# Tuning an antibody against alanyl-tRNA synthetase

The starting design is an antibody Fv sitting across strands and loops of alanyl-tRNA synthetase from Granulicella aggregans, possibly a single domain of the enzyme. All structures and binding outcomes here are computed rather than measured.

Target: MTDTRLTFTSQVTDIRLESRSGLAARWQIALEHTLFTSASSTGTLLAIAPSGARLEVPVLGVVEEDGTVWHIVDKPLTDGTEVTGTLAEFLA

Starting design: VH: EVKLEESGGGLVQPGGSMKLSCVASRFDLEFYSINWVRQSPEKGLEWVAQIKVKLENSATHYAESVKGRFTISRDDSKSSVYLQMNNLRAEDTGIYYCTGITFRNWGQGTLVTVSA VL: DIVMTQAAPSVPVTPGESVSISCRSSKSLLNSNGYNELYWFLQRPGQSPQLLIYRATYRKSGVPDRFSGSGSGTAFTLRISRVEAEDVGVYYCMQGLEPPYTFGAGTKLELK

A model of the two together, with the target as the first chain:
Amino acid sequence: MTDTRLTFTSQVTDIRLESRSGLAARWQIALEHTLFTSASSTGTLLAIAPSGARLEVPVLGVVEEDGTVWHIVDKPLTDGTEVTGTLAEFLA
Amino acid sequence: EVKLEESGGGLVQPGGSMKLSCVASRFDLEFYSINWVRQSPEKGLEWVAQIKVKLENSATHYAESVKGRFTISRDDSKSSVYLQMNNLRAEDTGIYYCTGITFRNWGQGTLVTVSA
Amino acid sequence: DIVMTQAAPSVPVTPGESVSISCRSSKSLLNSNGYNELYWFLQRPGQSPQLLIYRATYRKSGVPDRFSGSGSGTAFTLRISRVEAEDVGVYYCMQGLEPPYTFGAGTKLELK
């Protein structure tokens, strides 16, 4: 089986507006579980709407806070949204 | 930590009206869909109504037993979801909870008693 | 409406034992994405329901691994290994496949 970038499925459990200065609005997304870490902090979240519509949202970085990994994104995702996360390839 | 808090319950006569509130704190309610679920000794846990997030046009859904009598609404600027209950009946008695669409976050509940 | 049945109203257990709680649905809970929309909750005395297991087999974050869910379609089981005093309460199953979302009548776990 060919190995590609690491992927996982999860659900959005929280969203918050990132504090920022001089930047466009950014959000931070919590997931029920995640493979993103500070060492592997970029990639994508593929969100699938109930209609089947797909939205690919870049993960620009992560922040760990009180045991929660917050994924930095440029688009909000609502609570309960199904996502497929894909880590950026670098060692493949 | 996400927090939901219900209020507005109390004693009401059959045929009366009551409005429940569900106040959200420590999260942006506009990105959440919310359910009302009630609990009584006779019927146990019973889903009552749902309001979707604004991105899904704040669509509403109701249990058949409350359709036409109850109205769920939201005001995201006040971090609140409401349940307007009209023409109340004895079988509407119970503890009313608000909870998210994934049922991970629940309020403490507010008691509604419909009795003569 | 999908009827959720928990046949046992209560289960007495000795601390340290394992127990299984059953739930059946009148219709398959498998959604179009391959997930069973079956949820398990614990309600401790005086508290709100709390989610333990979502989509039949997935443990909510922070729930001890002695709780596990299994089953598919119309028959589901919650297993609690090495029951502790804090596990006392009423366990409910719920289907989240389609409105109206419906709950089982609950199974009360009691320590001897």
């Amino acid at each position: 089986m060919t190995d590609t970038r690491l992927t996982f499925t999860s659900q959005v459990t929280d969203i918050r507006l990132e504090s920022r200065s001089g930047l466009a609005a950014r959000w931070q997304i919590a997931l029920e579980h995640t493979l993103f870490t500070s060492a592997s902090s970029t990639g994508t979240l593929l969100a699938i709407a109930p209609s089947g519509a797909r939205l690919e949202v870049p993960v620009l970085g992560v922040v760990e806070e009180d045991g929660t990994v917050w994924h930095i994104v440029d688009k909000p995702l609502t609570d309960g949204t199904e996502v497929t996360g894909t880590l950026a390839e670098f060692l493949a | 930590e996400v927090k939901l808090e219900e209020s507005g319950g109390g004693l009401v006569q059959p045929g009366g009206s009551m409005k429940l509130s569900c106040v959200a704190s420590r999260f942006d309610l506009e990105f959440y869909s919310i359910n009302w679920v009630r609990q009584s000794p006779e019927k146990g846990l019973e889903w009552v109504a749902q309001i979707k997030v604004k991105l899904e046009n704040s669509a509403t859904h109701y249990a058949e037993s409350v359709k036409g009598r109850f109205t769920i609404s939201r005001d995201d600027s006040k971090s609140s979801v409401y349940l307007q209950m009209n023409n109340l009946r004895a079988e509407d008695t119970g503890i009313y909870y608000c909870t998210g669409i994934t049922f991970r976050n629940w309020g403490q509940g507010t008691l509604v008693t419909v009795s003569a | 409406d999908i009827v959720m049945t928990q046949a046992a109203p209560s289960v007495p257990v000795t601390p340290g034992e394992s127990v299984s709680i059953s739930c059946r649905s009148s219709k398959s809970l498998l959604n179009s994405n391959g997930y069973n929309e079956l949820y398990w909750f614990l309600q401790r005395p005086g508290q709100s329901p709390q989610l333990l297991i979502y989509r039949a087999t997935y443990r909510k974050s922070g729930v001890p691994d002695r709780f596990s869910g299994s089953g598919s379609g119309t028959a589901f089981t919650l297993r609690i290994s090495r029951v502790e005093a804090e596990d006392v309460g009423v366990y409910y199953c719920m289907q989240g496949l389609e409105p109206p979302y419906t709950f089982g009548a609950g199974t009360k776990l009691e320590l001897k």

Numbering is sequential along each chain. Binder residues are marked heavy or light; unmarked residues belong to the target.

In CDR-H1, heavy Phe31 rests against Ile15, Trp27, Pro76 and Thr78 and shares a backbone hydrogen bond with Asp79. Heavy Tyr32 hydrogen-bonds to Asp14 and the Thr13 backbone. Heavy Arg104 forms a salt bridge with Glu32, and light Arg55 forms another with Glu82. Each candidate is built on the template, the best design so far, and compared with it.

## 1. Heavy T102D

Does heavy T102D improve binding?

Prediction: No, it is a large regression.

Heavy Thr102 in CDR-H3 grazes Gln11, Asp79 and Gly80. Aspartate may be repelled by Asp79, though the candidate has no reliable pose to confirm this. The template stands.

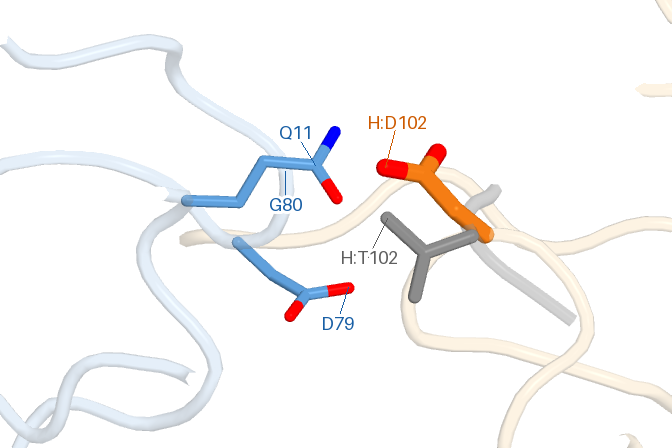
Heavy T102D, laid onto the earlier pose near Gln11, Asp79 and Gly80, with the old side chain gray, the new orange and target residues blue. Only one of the repeated predictions is pictured each time, with dashes for its possible hydrogen bonds; the description keeps to bonds found in a majority of the models.

## 2. Heavy V53I + I101M

Does heavy V53I + I101M make the antibody bind better?

Prediction: No, it binds far worse.

Heavy Val53 in CDR-H2 leans on Thr78, while heavy Ile101 skims Asp79 and Gly80. Longer side chains might crowd this loop, but the pose is uncertain and neither mutation is isolated. Both are dropped.

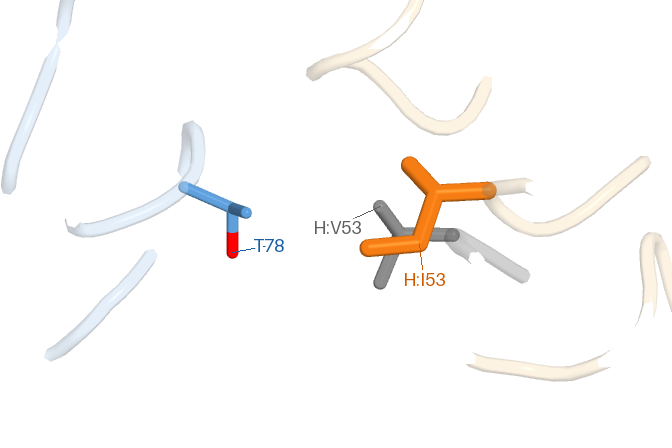
Heavy V53I beside Thr78.

## 3. Heavy F31L + Y32L

Gain, loss or no change from heavy F31L + Y32L?

Prediction: A large loss.

No convincing pose emerges. Leucine lacks both the broad ring of heavy Phe31 and the hydrogen-bonding hydroxyl of heavy Tyr32, so hydrophobicity alone is probably insufficient here. The aromatics stay.

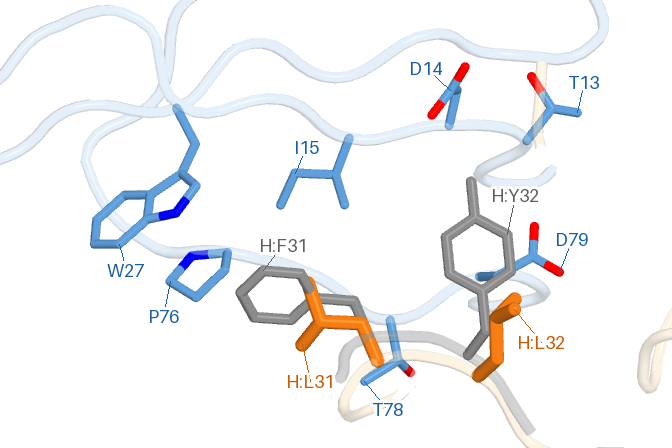
Heavy F31L + Y32L with Thr13, Asp14, Ile15, Trp27, Pro76, Thr78 and Asp79.

## 4. Light N33R

Would light N33R be a gain or a loss?

Prediction: A gain.

Light Asn33 in CDR-L1 has no lasting partner. Arginine lies against Glu82 and forms a salt bridge, so its reach and positive charge likely explain the benefit. This becomes the template.

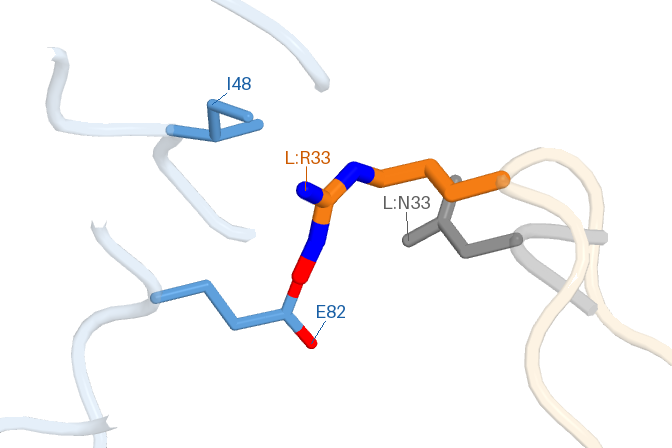
Light N33R with Ile48 and Glu82.

## 5. Heavy F27D + light K60Y

Is heavy F27D + light K60Y any cause for concern?

Prediction: Yes, binding worsens.

Heavy Phe27 brushes Asp14 and light Lys60 brushes Glu32; neither replacement holds a contact. Elsewhere, contacts with Glu32 rearrange and heavy Ile101 settles on Asp79. Both mutations make the binder more negative, which may suit this acidic surface poorly. Neither is kept.

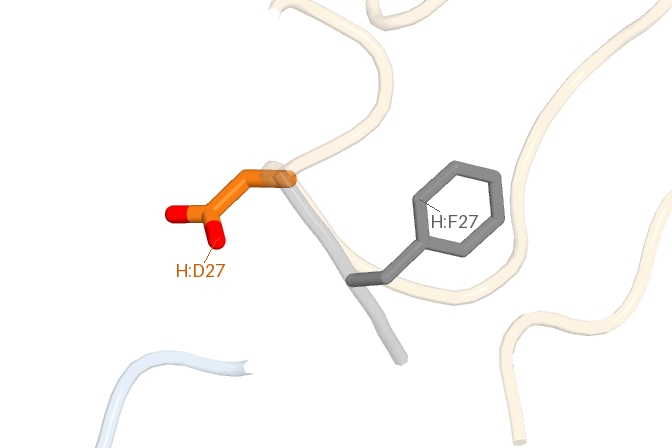
Heavy F27D, with the old binder laid onto the new pose and no target residue close enough to draw.

## 6. Light R33Y

Does light R33Y represent an improvement?

Prediction: No, a regression.

Neutral tyrosine cannot reproduce the salt bridge to Glu82, and the candidate cannot be placed confidently. This supports a role for charge, and light Arg33 remains.

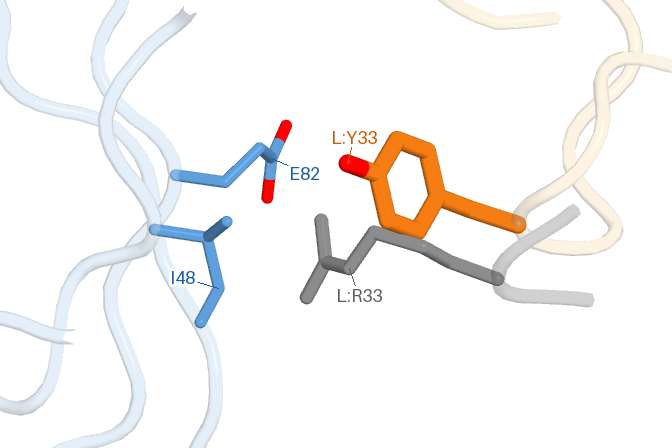
Light R33Y with Ile48 and Glu82.

## 7. Heavy I101Y + heavy R104K + light S61N

Does heavy I101Y + heavy R104K + light S61N strengthen binding?

Prediction: No, binding is far weaker.

In the template, heavy Arg104 engages Gln11, Thr13 and Glu32, and the light Ser61 backbone bonds to Glu32. Lysine offers fewer hydrogen-bonding options than arginine, and heavy Tyr101 could crowd Asp79. Without a dependable pose, the cause stays unclear. All three are discarded.

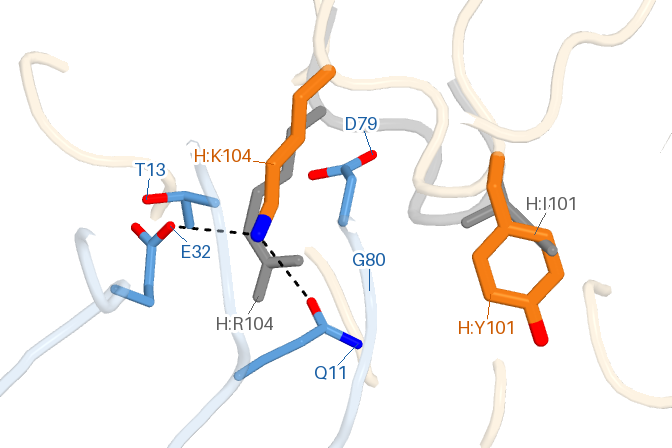
Heavy R104K + I101Y with Gln11, Thr13, Glu32, Asp79 and Gly80.

## 8. Light Y35F + Y54T + S61N

Gain, loss or no change from light Y35F + Y54T + S61N?

Prediction: Gain.

Light Phe35 packs against Thr9 and His33, where tyrosine only grazes Thr9 and Glu82. In the framework, light Thr54 keeps the Glu32 contact and adds a hydrogen bond. Light Asn61 leaves Glu32 to touch Gly67 and bond to Thr68.

Meanwhile, heavy Tyr32 gains a hydrogen bond to the Ile15 backbone and heavy Thr102 gains one to Asp79, while heavy Arg104 loses its salt bridge. The benefit may lie in this broader resettling. All three mutations enter the template.

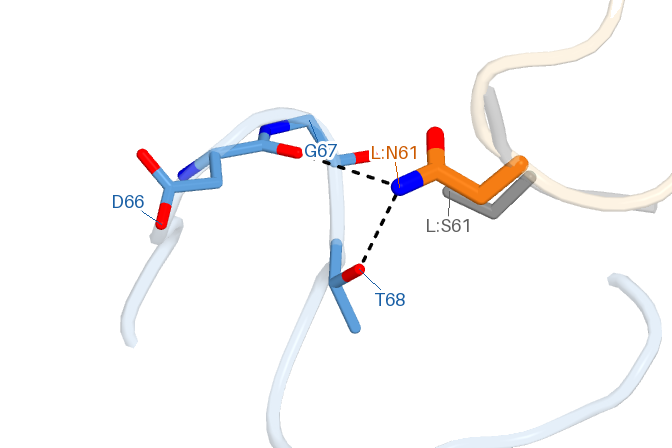
Light S61N near Asp66, Gly67 and Thr68, with the old binder laid onto the new pose.

## 9. Light N31D + R55N

Would light N31D + R55N be a gain or a loss?

Prediction: A large loss.

Light Asn31 has no steady contact, but light Arg55 in CDR-L2 touches Gln11 and Glu32 and pairs with Glu82. Removing that cation while adding an acid plausibly weakens attraction, although no trustworthy pose results. The template is unchanged.

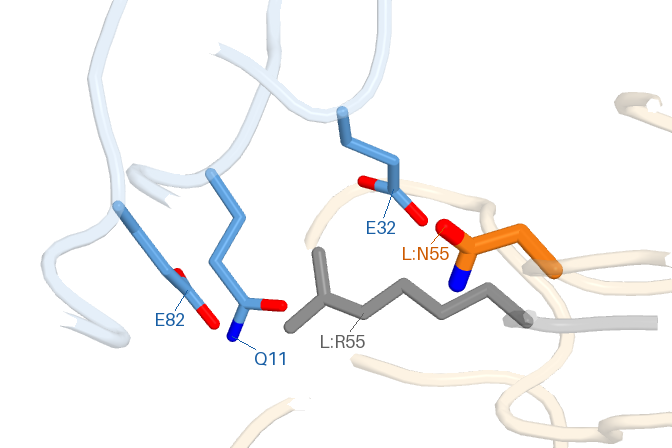
Light R55N with Gln11, Glu32 and Glu82.

## 10. Heavy V53F + light R33Y + light F35Y

Should we worry about heavy V53F + light R33Y + light F35Y?

Prediction: Yes, binding is expected to worsen.

Heavy Phe53 touches Thr78 just as valine does. Light Tyr35 adds hydrogen bonds to Thr9, while light Tyr33 meets Glu82 without a salt bridge. That missing bridge is a likely contributor, since light R33Y also loses alone. None is adopted.

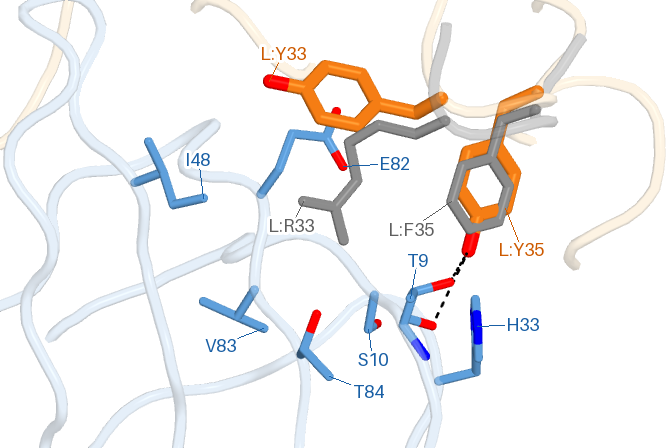
Light F35Y + R33Y with target residues including Thr9, His33 and Glu82.

## 11. Heavy D28M

Does heavy D28M improve binding?

Prediction: No, it is about the same.

Heavy Asp28 in CDR-H1 just reaches Leu17. Methionine lies against Trp27, as heavy Phe31 now does again, yet this extra hydrophobic contact brings no clear benefit. The template keeps aspartate.

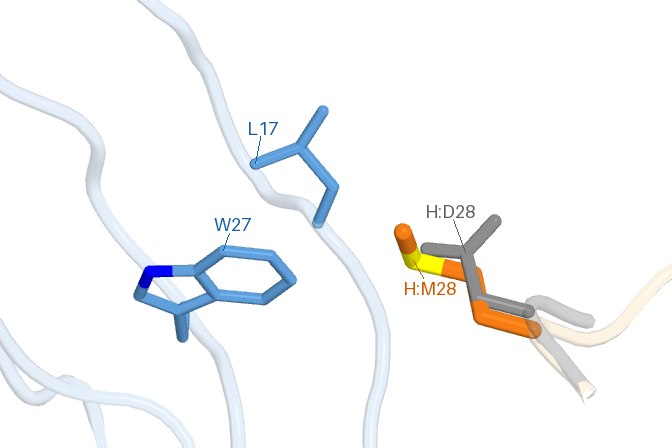
Heavy D28M with Leu17 and Trp27.

## 12. Heavy Y32F + heavy L55F + light R33E

Does heavy Y32F + heavy L55F + light R33E make a better binder?

Prediction: No, it binds far worse.

Heavy Phe32 retains packing but loses the hydrogen bonds to Asp14 and the Ile15 backbone. Light Glu33 abandons Glu82, as expected of like charges. Heavy Phe55 trades a faint Thr78 contact for Pro50. The lost polar interactions probably matter most, and the candidate is set aside.

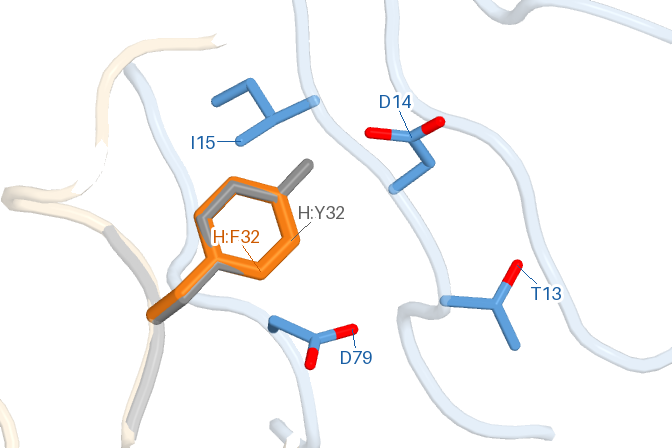
Heavy Y32F with Thr13, Asp14, Ile15 and Asp79.

## 13. Heavy L55Y + heavy T102R + light Y58W

Gain, loss or no change from heavy L55Y + heavy T102R + light Y58W?

Prediction: A large loss.

Heavy Tyr55 gains a hydrogen bond to Thr78, but heavy Arg102 gives up the Asp79 bond and rests on Gln11. Light Trp58 keeps His33 while exchanging Glu32 for Ser10, and light Phe35, light Thr54 and light Arg55 each lose a contact. The added bulk may disturb the fit. The template stands.

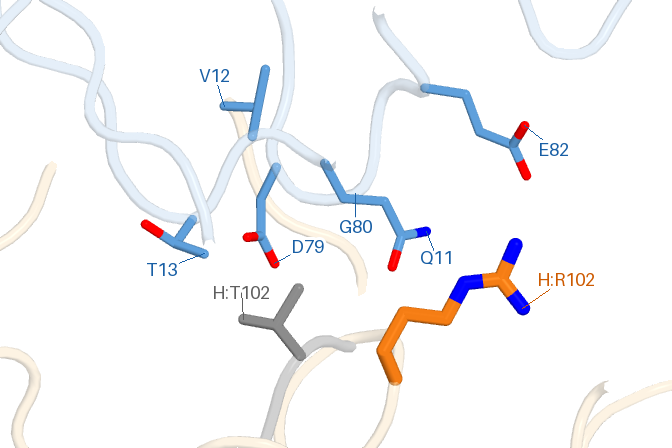
Heavy T102R with target residues including Gln11, Asp79 and Glu82.

## 14. Heavy L55T + R104N

Would heavy L55T + R104N be a gain or a loss?

Prediction: A gain.

Heavy Arg104 by now only leans on Thr13, whereas the shorter asparagine hydrogen-bonds to its backbone. Heavy Thr55, like leucine, hardly reaches Thr78, and light Asn61 loses its Gly67 contact and Thr68 bond. The new backbone bond is a plausible explanation, but neither mutation is tested alone. Both join the template.

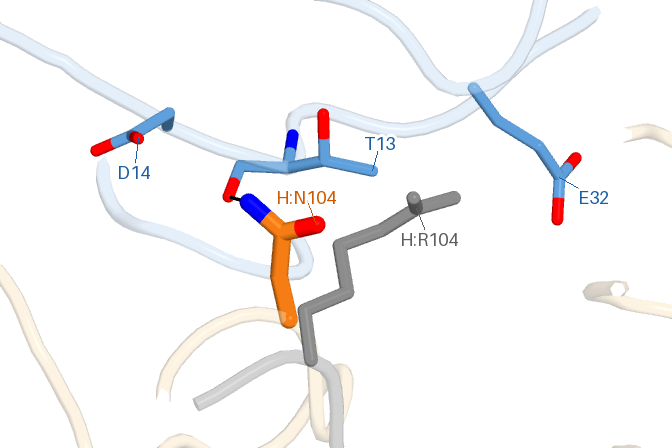
Heavy R104N with Thr13, Asp14 and Glu32.

## 15. Heavy D28M + light E37Y + light P99Y

Is heavy D28M + light E37Y + light P99Y cause for concern?

Prediction: No, it seems to leave binding alone.

Heavy Met28 again meets Trp27, and light position 99 stays out of contact. Light Tyr37 replaces a negative charge near Glu82 with a hydrogen bond. However, light Phe35 loses His33 and light Thr54 loses its Glu32 bond, perhaps offsetting this. The mutations are not retained.

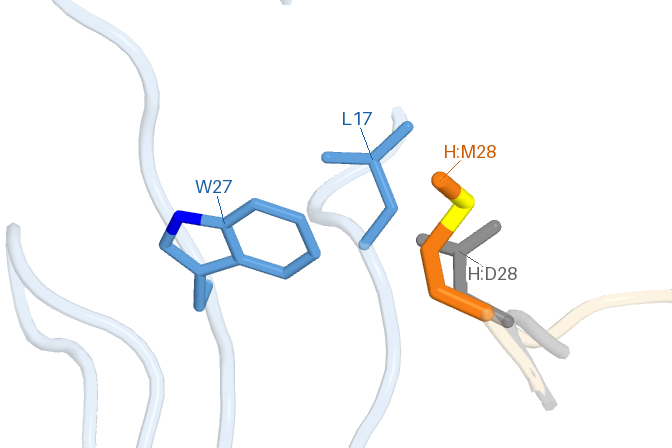
Heavy D28M with Leu17 and Trp27.

## What this target wants

Candidate 14 is the best design, carrying heavy L55T + R104N and light N33R + Y35F + Y54T + S61N. It is predicted to bind far better than the start, with moderate confidence in its modelled interface.

Final design: VH: EVKLEESGGGLVQPGGSMKLSCVASRFDLEFYSINWVRQSPEKGLEWVAQIKVKTENSATHYAESVKGRFTISRDDSKSSVYLQMNNLRAEDTGIYYCTGITFNNWGQGTLVTVSA VL: DIVMTQAAPSVPVTPGESVSISCRSSKSLLNSRGFNELYWFLQRPGQSPQLLITRATYRKNGVPDRFSGSGSGTAFTLRISRVEAEDVGVYYCMQGLEPPYTFGAGTKLELK

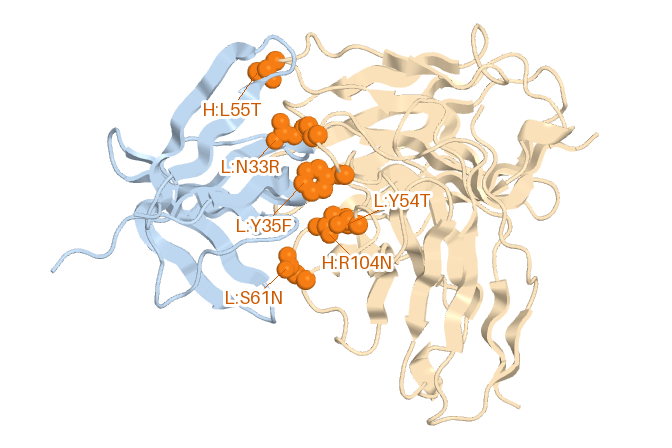
The final complex, with the target pale blue, the binder pale orange and side chains that differ from the start as orange spheres.

The predictions favor an aromatic pair in CDR-H1: heavy Phe31 on Ile15, Pro76 and Thr78, and heavy Tyr32 bonding to Asp14 and the Ile15 backbone. In CDR-H3 they favor compact polar residues, with heavy Thr102 at Asp79 and heavy Asn104 at Thr13. Light Arg33 and light Arg55 supply positive charge at Glu82, while light Phe35, light Thr54 and light Tyr58 cover Thr9, Glu32 and His33. Among the retained mutations, only light N33R shows its benefit in isolation.

The predictions argue against adding acids near this acidic surface, removing those arginines, or enlarging heavy positions 53, 101 and 102, though much of that evidence comes from combined mutations. Extra contacts alone, as at Trp27, do not ensure a predicted gain.